# PemK-like protein minibinder: working through the replacements

The target is a PemK-like protein, and the sequence below may be only one domain of it.

Target sequence: MALYYHPKQGDVLLCDFTRGFVAPEMLKIRKVVVISPTATHNRKLCTVVPISSTAPEIQHDWHHLLRTNPLQSDGYKALWVKCDMIYTVSFERLDKLHRKTRSKGREYFVPRLCTEDMRGVISGVKAYLPL

Starting minibinder, the first baseline: GRERRAGLELYLVFEQAQANMEQQGSSDPRGIRKFLRYLKKQYRRNKELRKVIREMERKARRTKGNPKKFFSAVEENSSLSKYKKEVQ

The two are predicted to dock like this:
Amino acid sequence: MALYYHPKQGDVLLCDFTRGFVAPEMLKIRKVVVISPTATHNRKLCTVVPISSTAPEIQHDWHHLLRTNPLQSDGYKALWVKCDMIYTVSFERLDKLHRKTRSKGREYFVPRLCTEDMRGVISGVKAYLPL
Amino acid sequence: GRERRAGLELYLVFEQAQANMEQQGSSDPRGIRKFLRYLKKQYRRNKELRKVIREMERKARRTKGNPKKFFSAVEENSSLSKYKKEVQ
């Protein structure tokens, strides 16, 4: 798993949290949103927040319900961005989303949040880290 | 407060599901059944929302799982619609 290009702010990627983390940190491969400005990514680091299909047990202002589902599957599921779980990670933890095709192997894609949802995510971060 | 915020969340999730199913153009009744199963799991600890979800299940049976009819029936006449005003 490793990106070979610089991601853009708002990209949705897979992030590998399976190594070097301890409970109750995330311990899985998760979909994440890139929140760091694109211009800062030349050092092969970016800051991300995770996406979950499980509703938070306690709703806070740092939990953003996506208005537009950026994924191609499971359109019936709601997606929350946990804007409090802020991680700066190496590109080595990141990969494009993928799906199986009928004809051949895997197809890779990188969805992006719409502007409204990106604003919601940034607002959620600011609610947690009041700036 | 908090119960009202959970009801608003359910309405937004419902609206998102409608938009996604319309975008996909599916008329498969299994989509509504999967949606309702998902809602029951997410809100199983909320007594008031469980009642709303059961009402939605009855409407799904009445409309035979047809997505357009189901979403229309819930919007027109249900406990869920009371949260719509909070979105606006």

Everything here is computed: the structures are models, and each effect on binding is read from how a structure prediction model rates the interface, not from a bench measurement.

## R2L and Q42W

If I had to sum up R2L plus Q42W in a word, it'd be worse, as a prediction. The baseline stayed as it was. R2 sits in the binder's leading loop and made only slight contact with target I58. Q42, on helix 2, hydrogen-bonded through its side chain to the backbone of target A55. The variant's modelled pose was too uncertain to read new contacts from. Tryptophan can't reproduce glutamine's amide chemistry, which may have contributed, but the two replacements weren't separated.

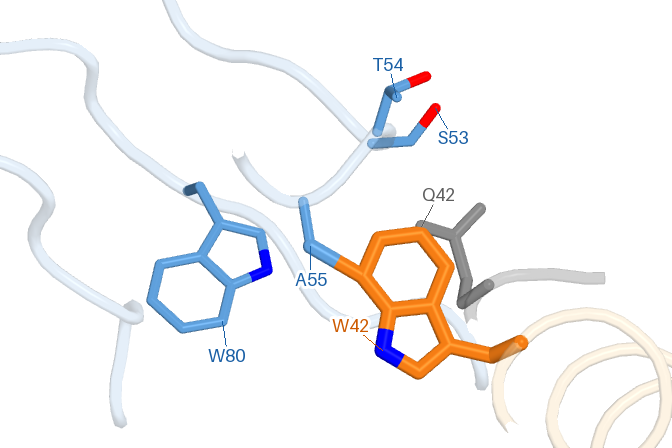
Close-up of Q42W with target residues S53, T54, A55 and W80 in blue, the old side chain in gray and the new one in orange. These views use one predicted model apiece and draw its polar contacts as dashes; a bond that most other predictions lack is treated as absent in the text.

## Q24Y

Predicted binding by the Q24Y variant resembled that of the baseline, so the baseline was kept. Position 24 is near the end of helix 1. The original glutamine only grazed target Q72 and G75, while the tyrosine lay against Q72 and S73. My inference is that the larger aromatic ring found more surface, but that this contact alone added little.

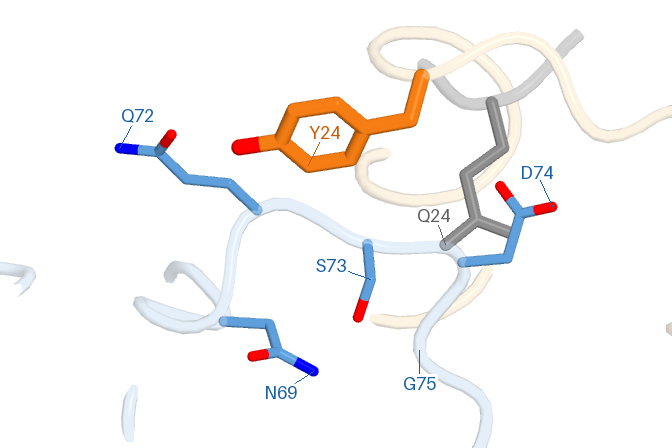
Close-up of Q24Y beside target residues N69, Q72, S73, D74 and G75.

## Q16A and A19R

If Q16A plus A19R is tested, the prediction is that it should come out ahead of the baseline. This variant became the new baseline. Both positions are on helix 1. Q16 had packed against target R67 and hydrogen-bonded to its backbone; A16 kept only a light touch on L66. A19 had no steady target contact, whereas R19 took over both the packing on R67 and the hydrogen bond to its backbone. Binder A17 also gained packing on Y76, and N20 on T68.

The long, polar arginine plausibly replaced what Q16 had supplied, even with two positive charges close together. The pair was tried only as a pair, so neither half gets the credit.

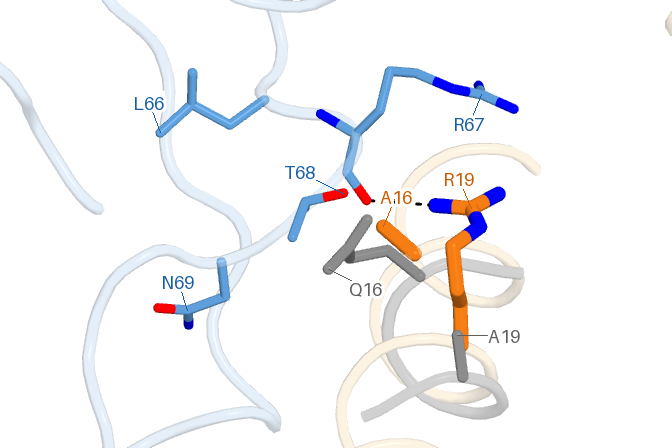
Close-up of Q16A and A19R with target residues L66, R67, T68 and N69.

## F35V and Y38M

Following F35V plus Y38M, the binder–target complex was predicted to show badly impaired binding. The baseline didn't change. Both residues belong to helix 2. F35 packed on target Y76. Y38 packed on Y76, K77 and A78, and its side chain hydrogen-bonded to the backbone of S53 and A78.

No trustworthy pose came out for the variant, so its new contacts are unknown. The likely cost is lost aromatic surface plus a lost hydroxyl, since methionine has neither, but the shares can't be divided between the two positions.

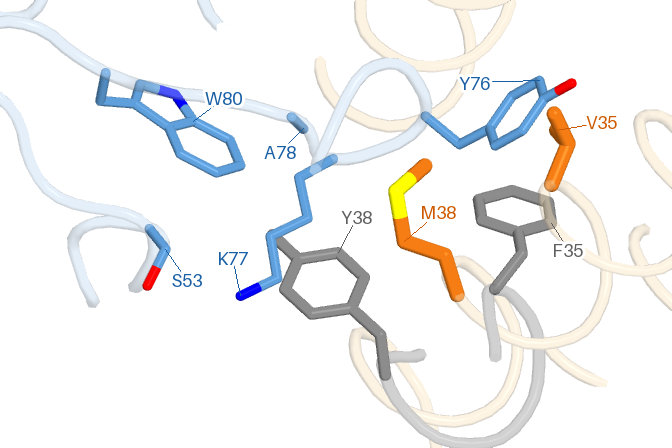
Close-up of Y38M and F35V with target residues S53, Y76, K77, A78 and W80.

## N20Q and Q23L

Benchmarked against the baseline, the N20Q plus Q23L variant was predicted to rank lower for binding, and it wasn't carried forward. On helix 1, N20 packed on target T68, N69 and G75 and hydrogen-bonded to the backbone of N69. Q20 kept that hydrogen bond but lost the packing on T68. Position 23 only brushed T68 before and after.

Nearby, R19 gave up its hydrogen bond to the R67 backbone and formed a salt bridge with target E116 instead. V13 and A16 even gained packing, on L65 and R67. One reading is that the longer glutamine fits this spot less neatly than asparagine, though Q23L may have contributed.

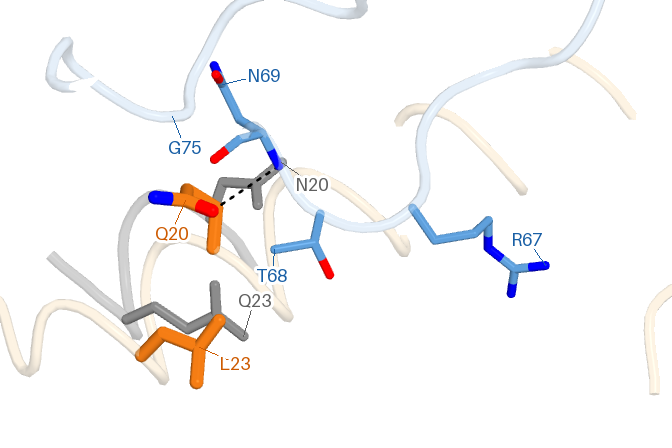
Close-up of N20Q and Q23L with target residues R67, T68, N69 and G75.

## L12R

If I had to sum up L12R in a word, it'd be better, again as a prediction. It joined the baseline. Position 12 is on helix 1, and both the leucine and the arginine made only slight contact with target L65. The one listed gain was elsewhere: binder M21 now packed on G75. Those contacts don't really explain the improvement, so I wouldn't build a story around a new arginine interaction.

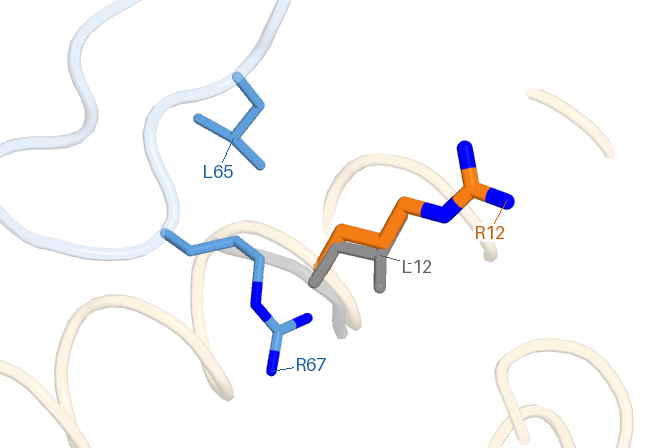
Close-up of L12R with target residues L65 and R67.

## K34L and Q42Y

Predicted binding by the K34L plus Q42Y variant trailed that of the baseline by a wide margin. The baseline stayed put. On helix 2, K34 packed on target Y76, and L34 still did. Q42 packed on T54 and A55 and hydrogen-bonded to the A55 backbone; Y42 kept only the packing on A55. Binder A17 and M21 also lost packing, on Y76 and G75 respectively.

The loss of glutamine's polar contact is a reasonable suspect, but K34L was present too and can't be cleared.

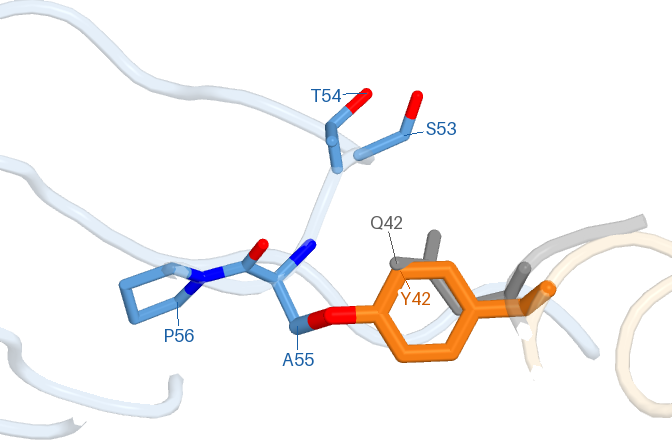
Close-up of Q42Y with target residues S53, T54, A55 and P56.

## S26I

If S26I is tested, it should come out ahead of the baseline, according to the prediction. It became part of the new baseline. Residue 26 is in the loop after helix 1. The serine had no steady target contact, and the isoleucine only skimmed G75.

Around it, binder Q24 gained packing on S73 and Y43 on A55, while Q42 lost packing on T54 and A55. That is a mixed exchange, and it doesn't clearly account for the gain.

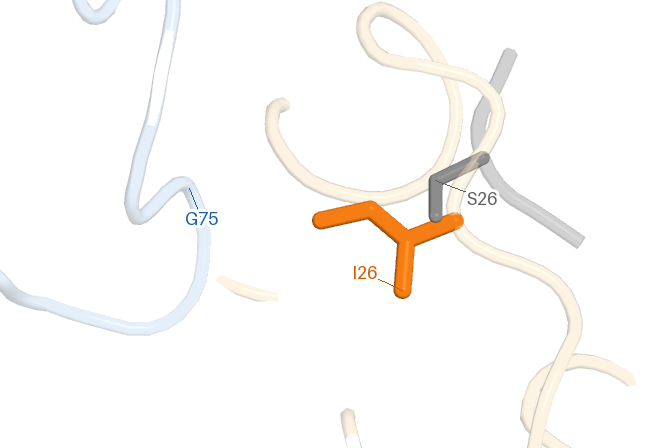
Close-up of S26I with target residue G75.

## N20D and Y38W

Following N20D plus Y38W, the binder–target complex was predicted to show severely impaired binding. The baseline was unchanged. N20 had packed on target N69 and G75 with a hydrogen bond to the N69 backbone. Y38 had packed on S53, Y76, K77 and A78, with hydrogen bonds to the backbone of S53 and A78.

The variant's pose couldn't be relied on, so what replaced those contacts is unknown. N20D adds a negative charge, and Y38W removes the tyrosine hydroxyl; either or both could be to blame.

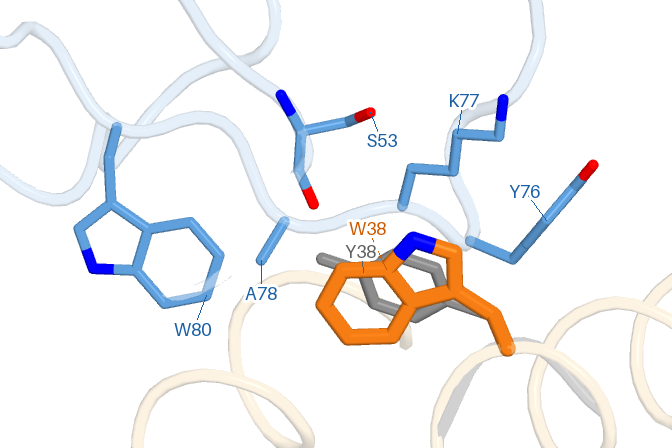
Close-up of Y38W, with the variant laid onto the earlier design's pose, beside target residues S53, Y76, K77, A78 and W80.

## Q24L

Benchmarked against the baseline, the Q24L variant was predicted to rank lower for binding, and it was dropped. By this point Q24 packed on target S73 and hydrogen-bonded to the backbone of G75. L24 packed on both Q72 and S73 but lost the hydrogen bond, because its side chain is purely hydrocarbon. Y43 also lost its packing on A55. The likely lesson is that extra greasy contact didn't pay for the missing polar one.

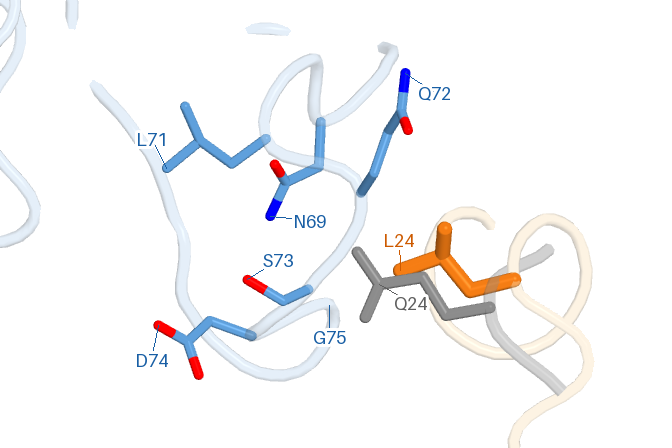
Close-up of Q24L with target residues N69, L71, Q72, S73, D74 and G75.

## A16V and Q24Y

If I had to sum up A16V plus Q24Y in a word, it'd be better, as predictions go. This variant became the new baseline. A16 had only brushed target L66 and G75; V16 packed on L65. Q24 exchanged its contacts with S73 and G75 for tyrosine packing on L71 and Q72 and a hydrogen bond to the N69 backbone.

Binder N20 gained a hydrogen bond to the R67 backbone, and Q42 packed on T54 and A55 again. In return, A17, M21 and Y43 lost packing on Y76, G75 and A55. Tyrosine offers both aromatic surface and a polar group, which plausibly suits this stretch. Still, Q24Y was neutral alone in an earlier background, and A16V wasn't tested by itself.

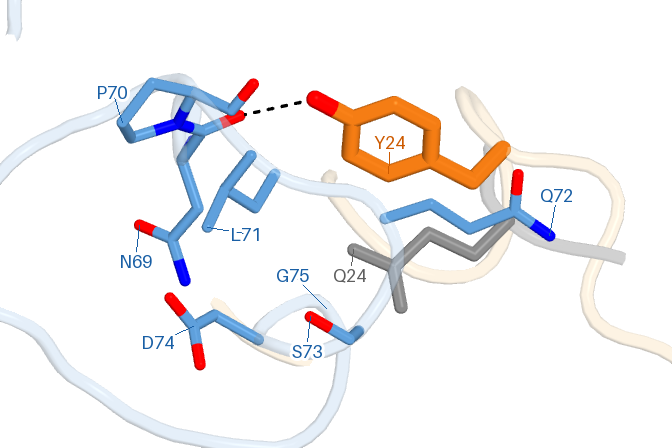
Close-up of Q24Y with target residues N69, P70, L71, Q72, S73, D74 and G75.

## A17L

Predicted binding by the A17L variant trailed that of the baseline, which was retained. On helix 1, A17 lightly touched target G75 and Y76, and L17 packed properly on Y76. Meanwhile, E9 lost its hydrogen bond to Q59, and N20 lost packing on T68 and G75. The bulkier leucine may have gained its own contact at its neighbors' expense.

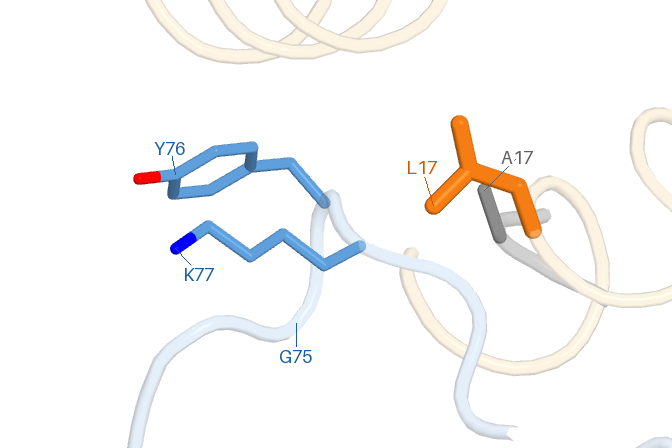
Close-up of A17L with target residues G75, Y76 and K77.

## A17T

If A17T is tested, it should come out level with the baseline, as far as the prediction goes. It wasn't adopted. T17 also packed on target Y76, and I26 gained packing on G75, but M21 lost its packing on Y76. Threonine is smaller than leucine, which may be why it was tolerated, with gains and losses roughly cancelling.

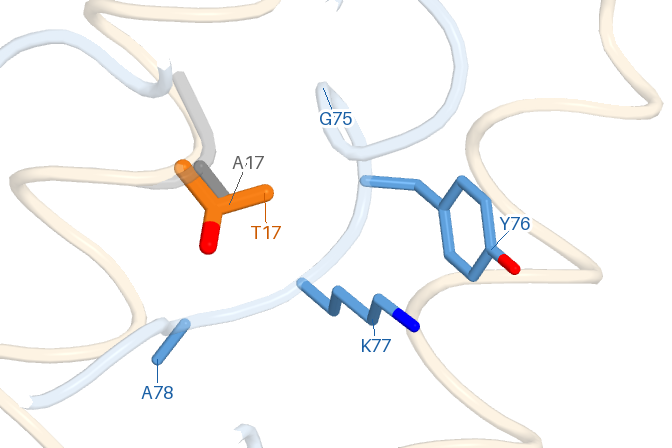
Close-up of A17T with target residues G75, Y76, K77 and A78.

## F35S

Following F35S, the binder–target complex was predicted to show greatly impaired binding. The baseline held. F35 had packed on target Y76, and S35 hardly reached it. Y38 lost its hydrogen bond to the A78 backbone, R19 its packing on R67, and Y24 its packing on L71; V16 gained packing on R67. Because this was a single replacement, the loss belongs to F35S, and the missing aromatic bulk is the natural suspect.

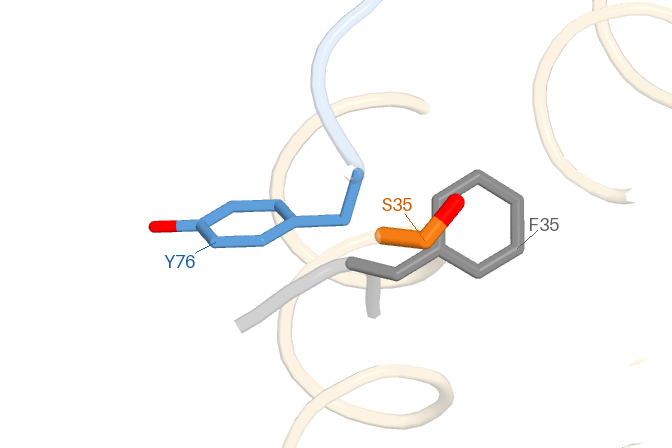
Close-up of F35S with target residue Y76.

## M21Q and F35S

Benchmarked against the baseline, the M21Q plus F35S variant was predicted to rank far lower for binding, and the baseline stood. M21 had packed on target Y76, while Q21 had no steady contact. This time S35 did pack on Y76 and hydrogen-bonded to its backbone, but the whole pose shifted. E9 exchanged its hydrogen bond to Q59 for one to W80.

A small polar contact apparently didn't make up for phenylalanine's lost surface. What M21Q added to the damage is unclear.

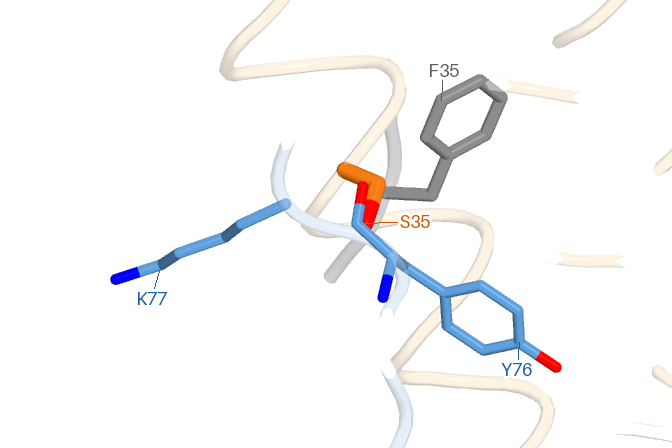
Close-up of F35S with target residues Y76 and K77.

## R12V and A17R

If I had to sum up R12V plus A17R in a word, it'd be worse, and by a lot in the prediction. The baseline remained. V12 packed on target L65 and R67, where R12 had barely made contact. R17 formed hydrogen bonds to the backbone of G75, Y76 and K77.

Those look like gains, yet the pose shifted: V13 lost W80 and V16 lost L65. R5 picked up a salt bridge with D61. The large arginine at 17 may have forced the shift, but R12V can't be ruled out.

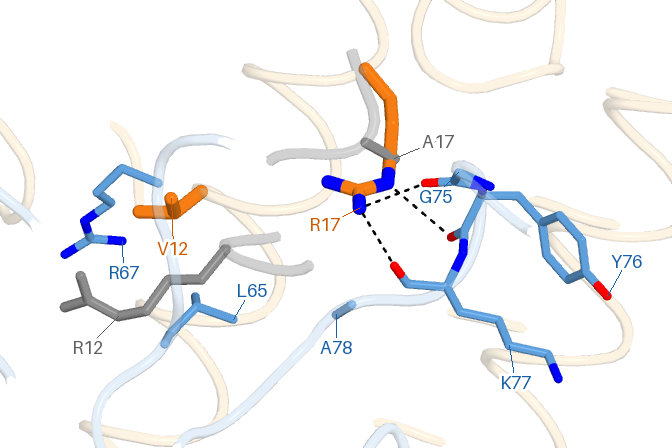
Close-up of A17R and R12V with target residues L65, R67, G75, Y76, K77 and A78.

## N20Q and Y24Q

Predicted binding by the N20Q plus Y24Q variant trailed that of the baseline by a large margin, so nothing was carried forward. N20 had hydrogen-bonded to the backbone of target R67 and N69 and packed on T68, N69 and G75. Q20 kept only its N69 contacts. Y24 had packed on L71 and Q72 with a hydrogen bond to the N69 backbone; Q24 merely grazed Q72 and G75.

The shrinking contact at both positions fits the loss, without showing which mattered more.

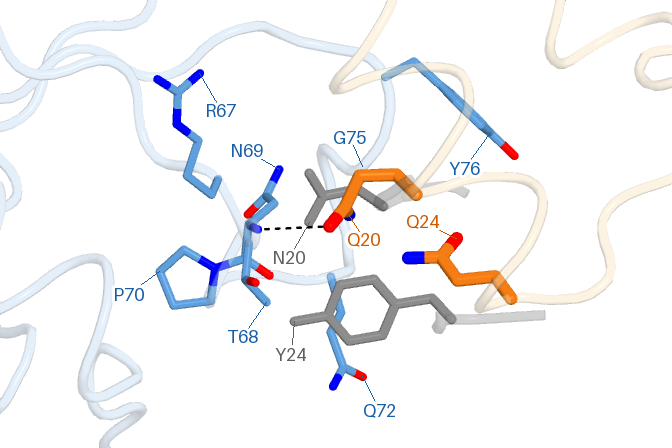
Close-up of N20Q and Y24Q with target residues R67, T68, N69, P70, Q72, G75 and Y76.

## R12Y and K34A

If R12Y plus K34A is tested, it should come out far behind the baseline, the prediction says. The baseline was kept. Y12 touched target L65 as lightly as R12 had, and A34 still packed on Y76. The listed losses were elsewhere: E9 to Q59, R19 to R67 and M21 to Y76. The direct contacts don't explain so large a drop, and the two replacements can't be told apart.

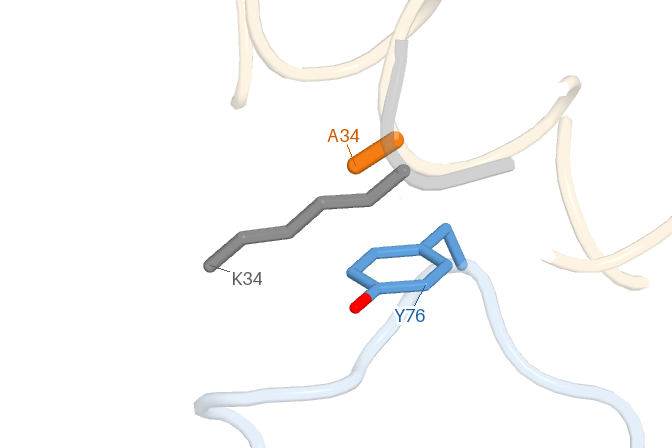
Close-up of K34A with target residue Y76.

## Where it ended up

The overall best was the A16V plus Q24Y variant, which also carried A19R, L12R and S26I. It was predicted to bind far better than the starting design.

Final sequence: GRERRAGLELYRVFEVAQRNMEQYGISDPRGIRKFLRYLKKQYRRNKELRKVIREMERKARRTKGNPKKFFSAVEENSSLSKYKKEVQ

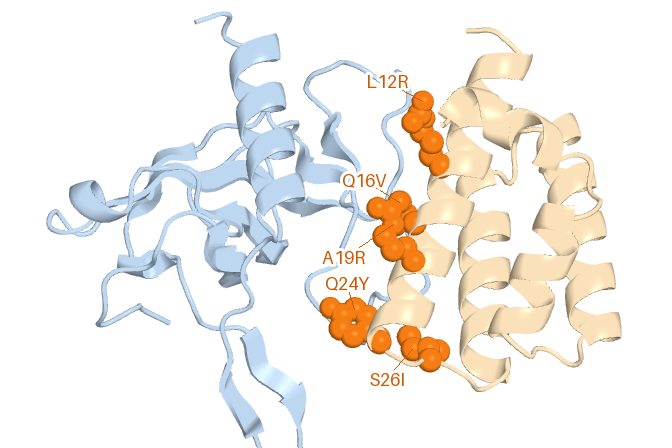
The whole final complex, with the target in pale blue, the binder in pale orange and the side chains that differ from the start as orange spheres.

## What this target wants from a binder

The predictions favor an aromatic anchor against target Y76. F35 has the clearest case, since serine there was costly even alone. Y38 pairs broad packing with hydrogen bonds to the S53 and A78 backbone; keep it, though both of its replacements were tested alongside others.

Along target residues 67–75, they favor side chains that combine reach with polarity. N20 is best left as asparagine, and R19 works despite sitting near R67. At 24, tyrosine looks good in the final background, while leucine gave up a useful hydrogen bond. Q42 suits the A55 backbone, but the evidence against aromatics there comes only from paired replacements.

Keep position 17 small: threonine was tolerated, leucine wasn't, and arginine came with a shifted pose. V13 on W80 and A78, V16 on L65, and E9 near Q59 and W80 complete the interface, although V13 and E9 were never varied. R12 and I26 helped for reasons the contacts don't show. Above all, avoid judging a replacement by its own new contact, because several gained one while the predicted interface around them got worse.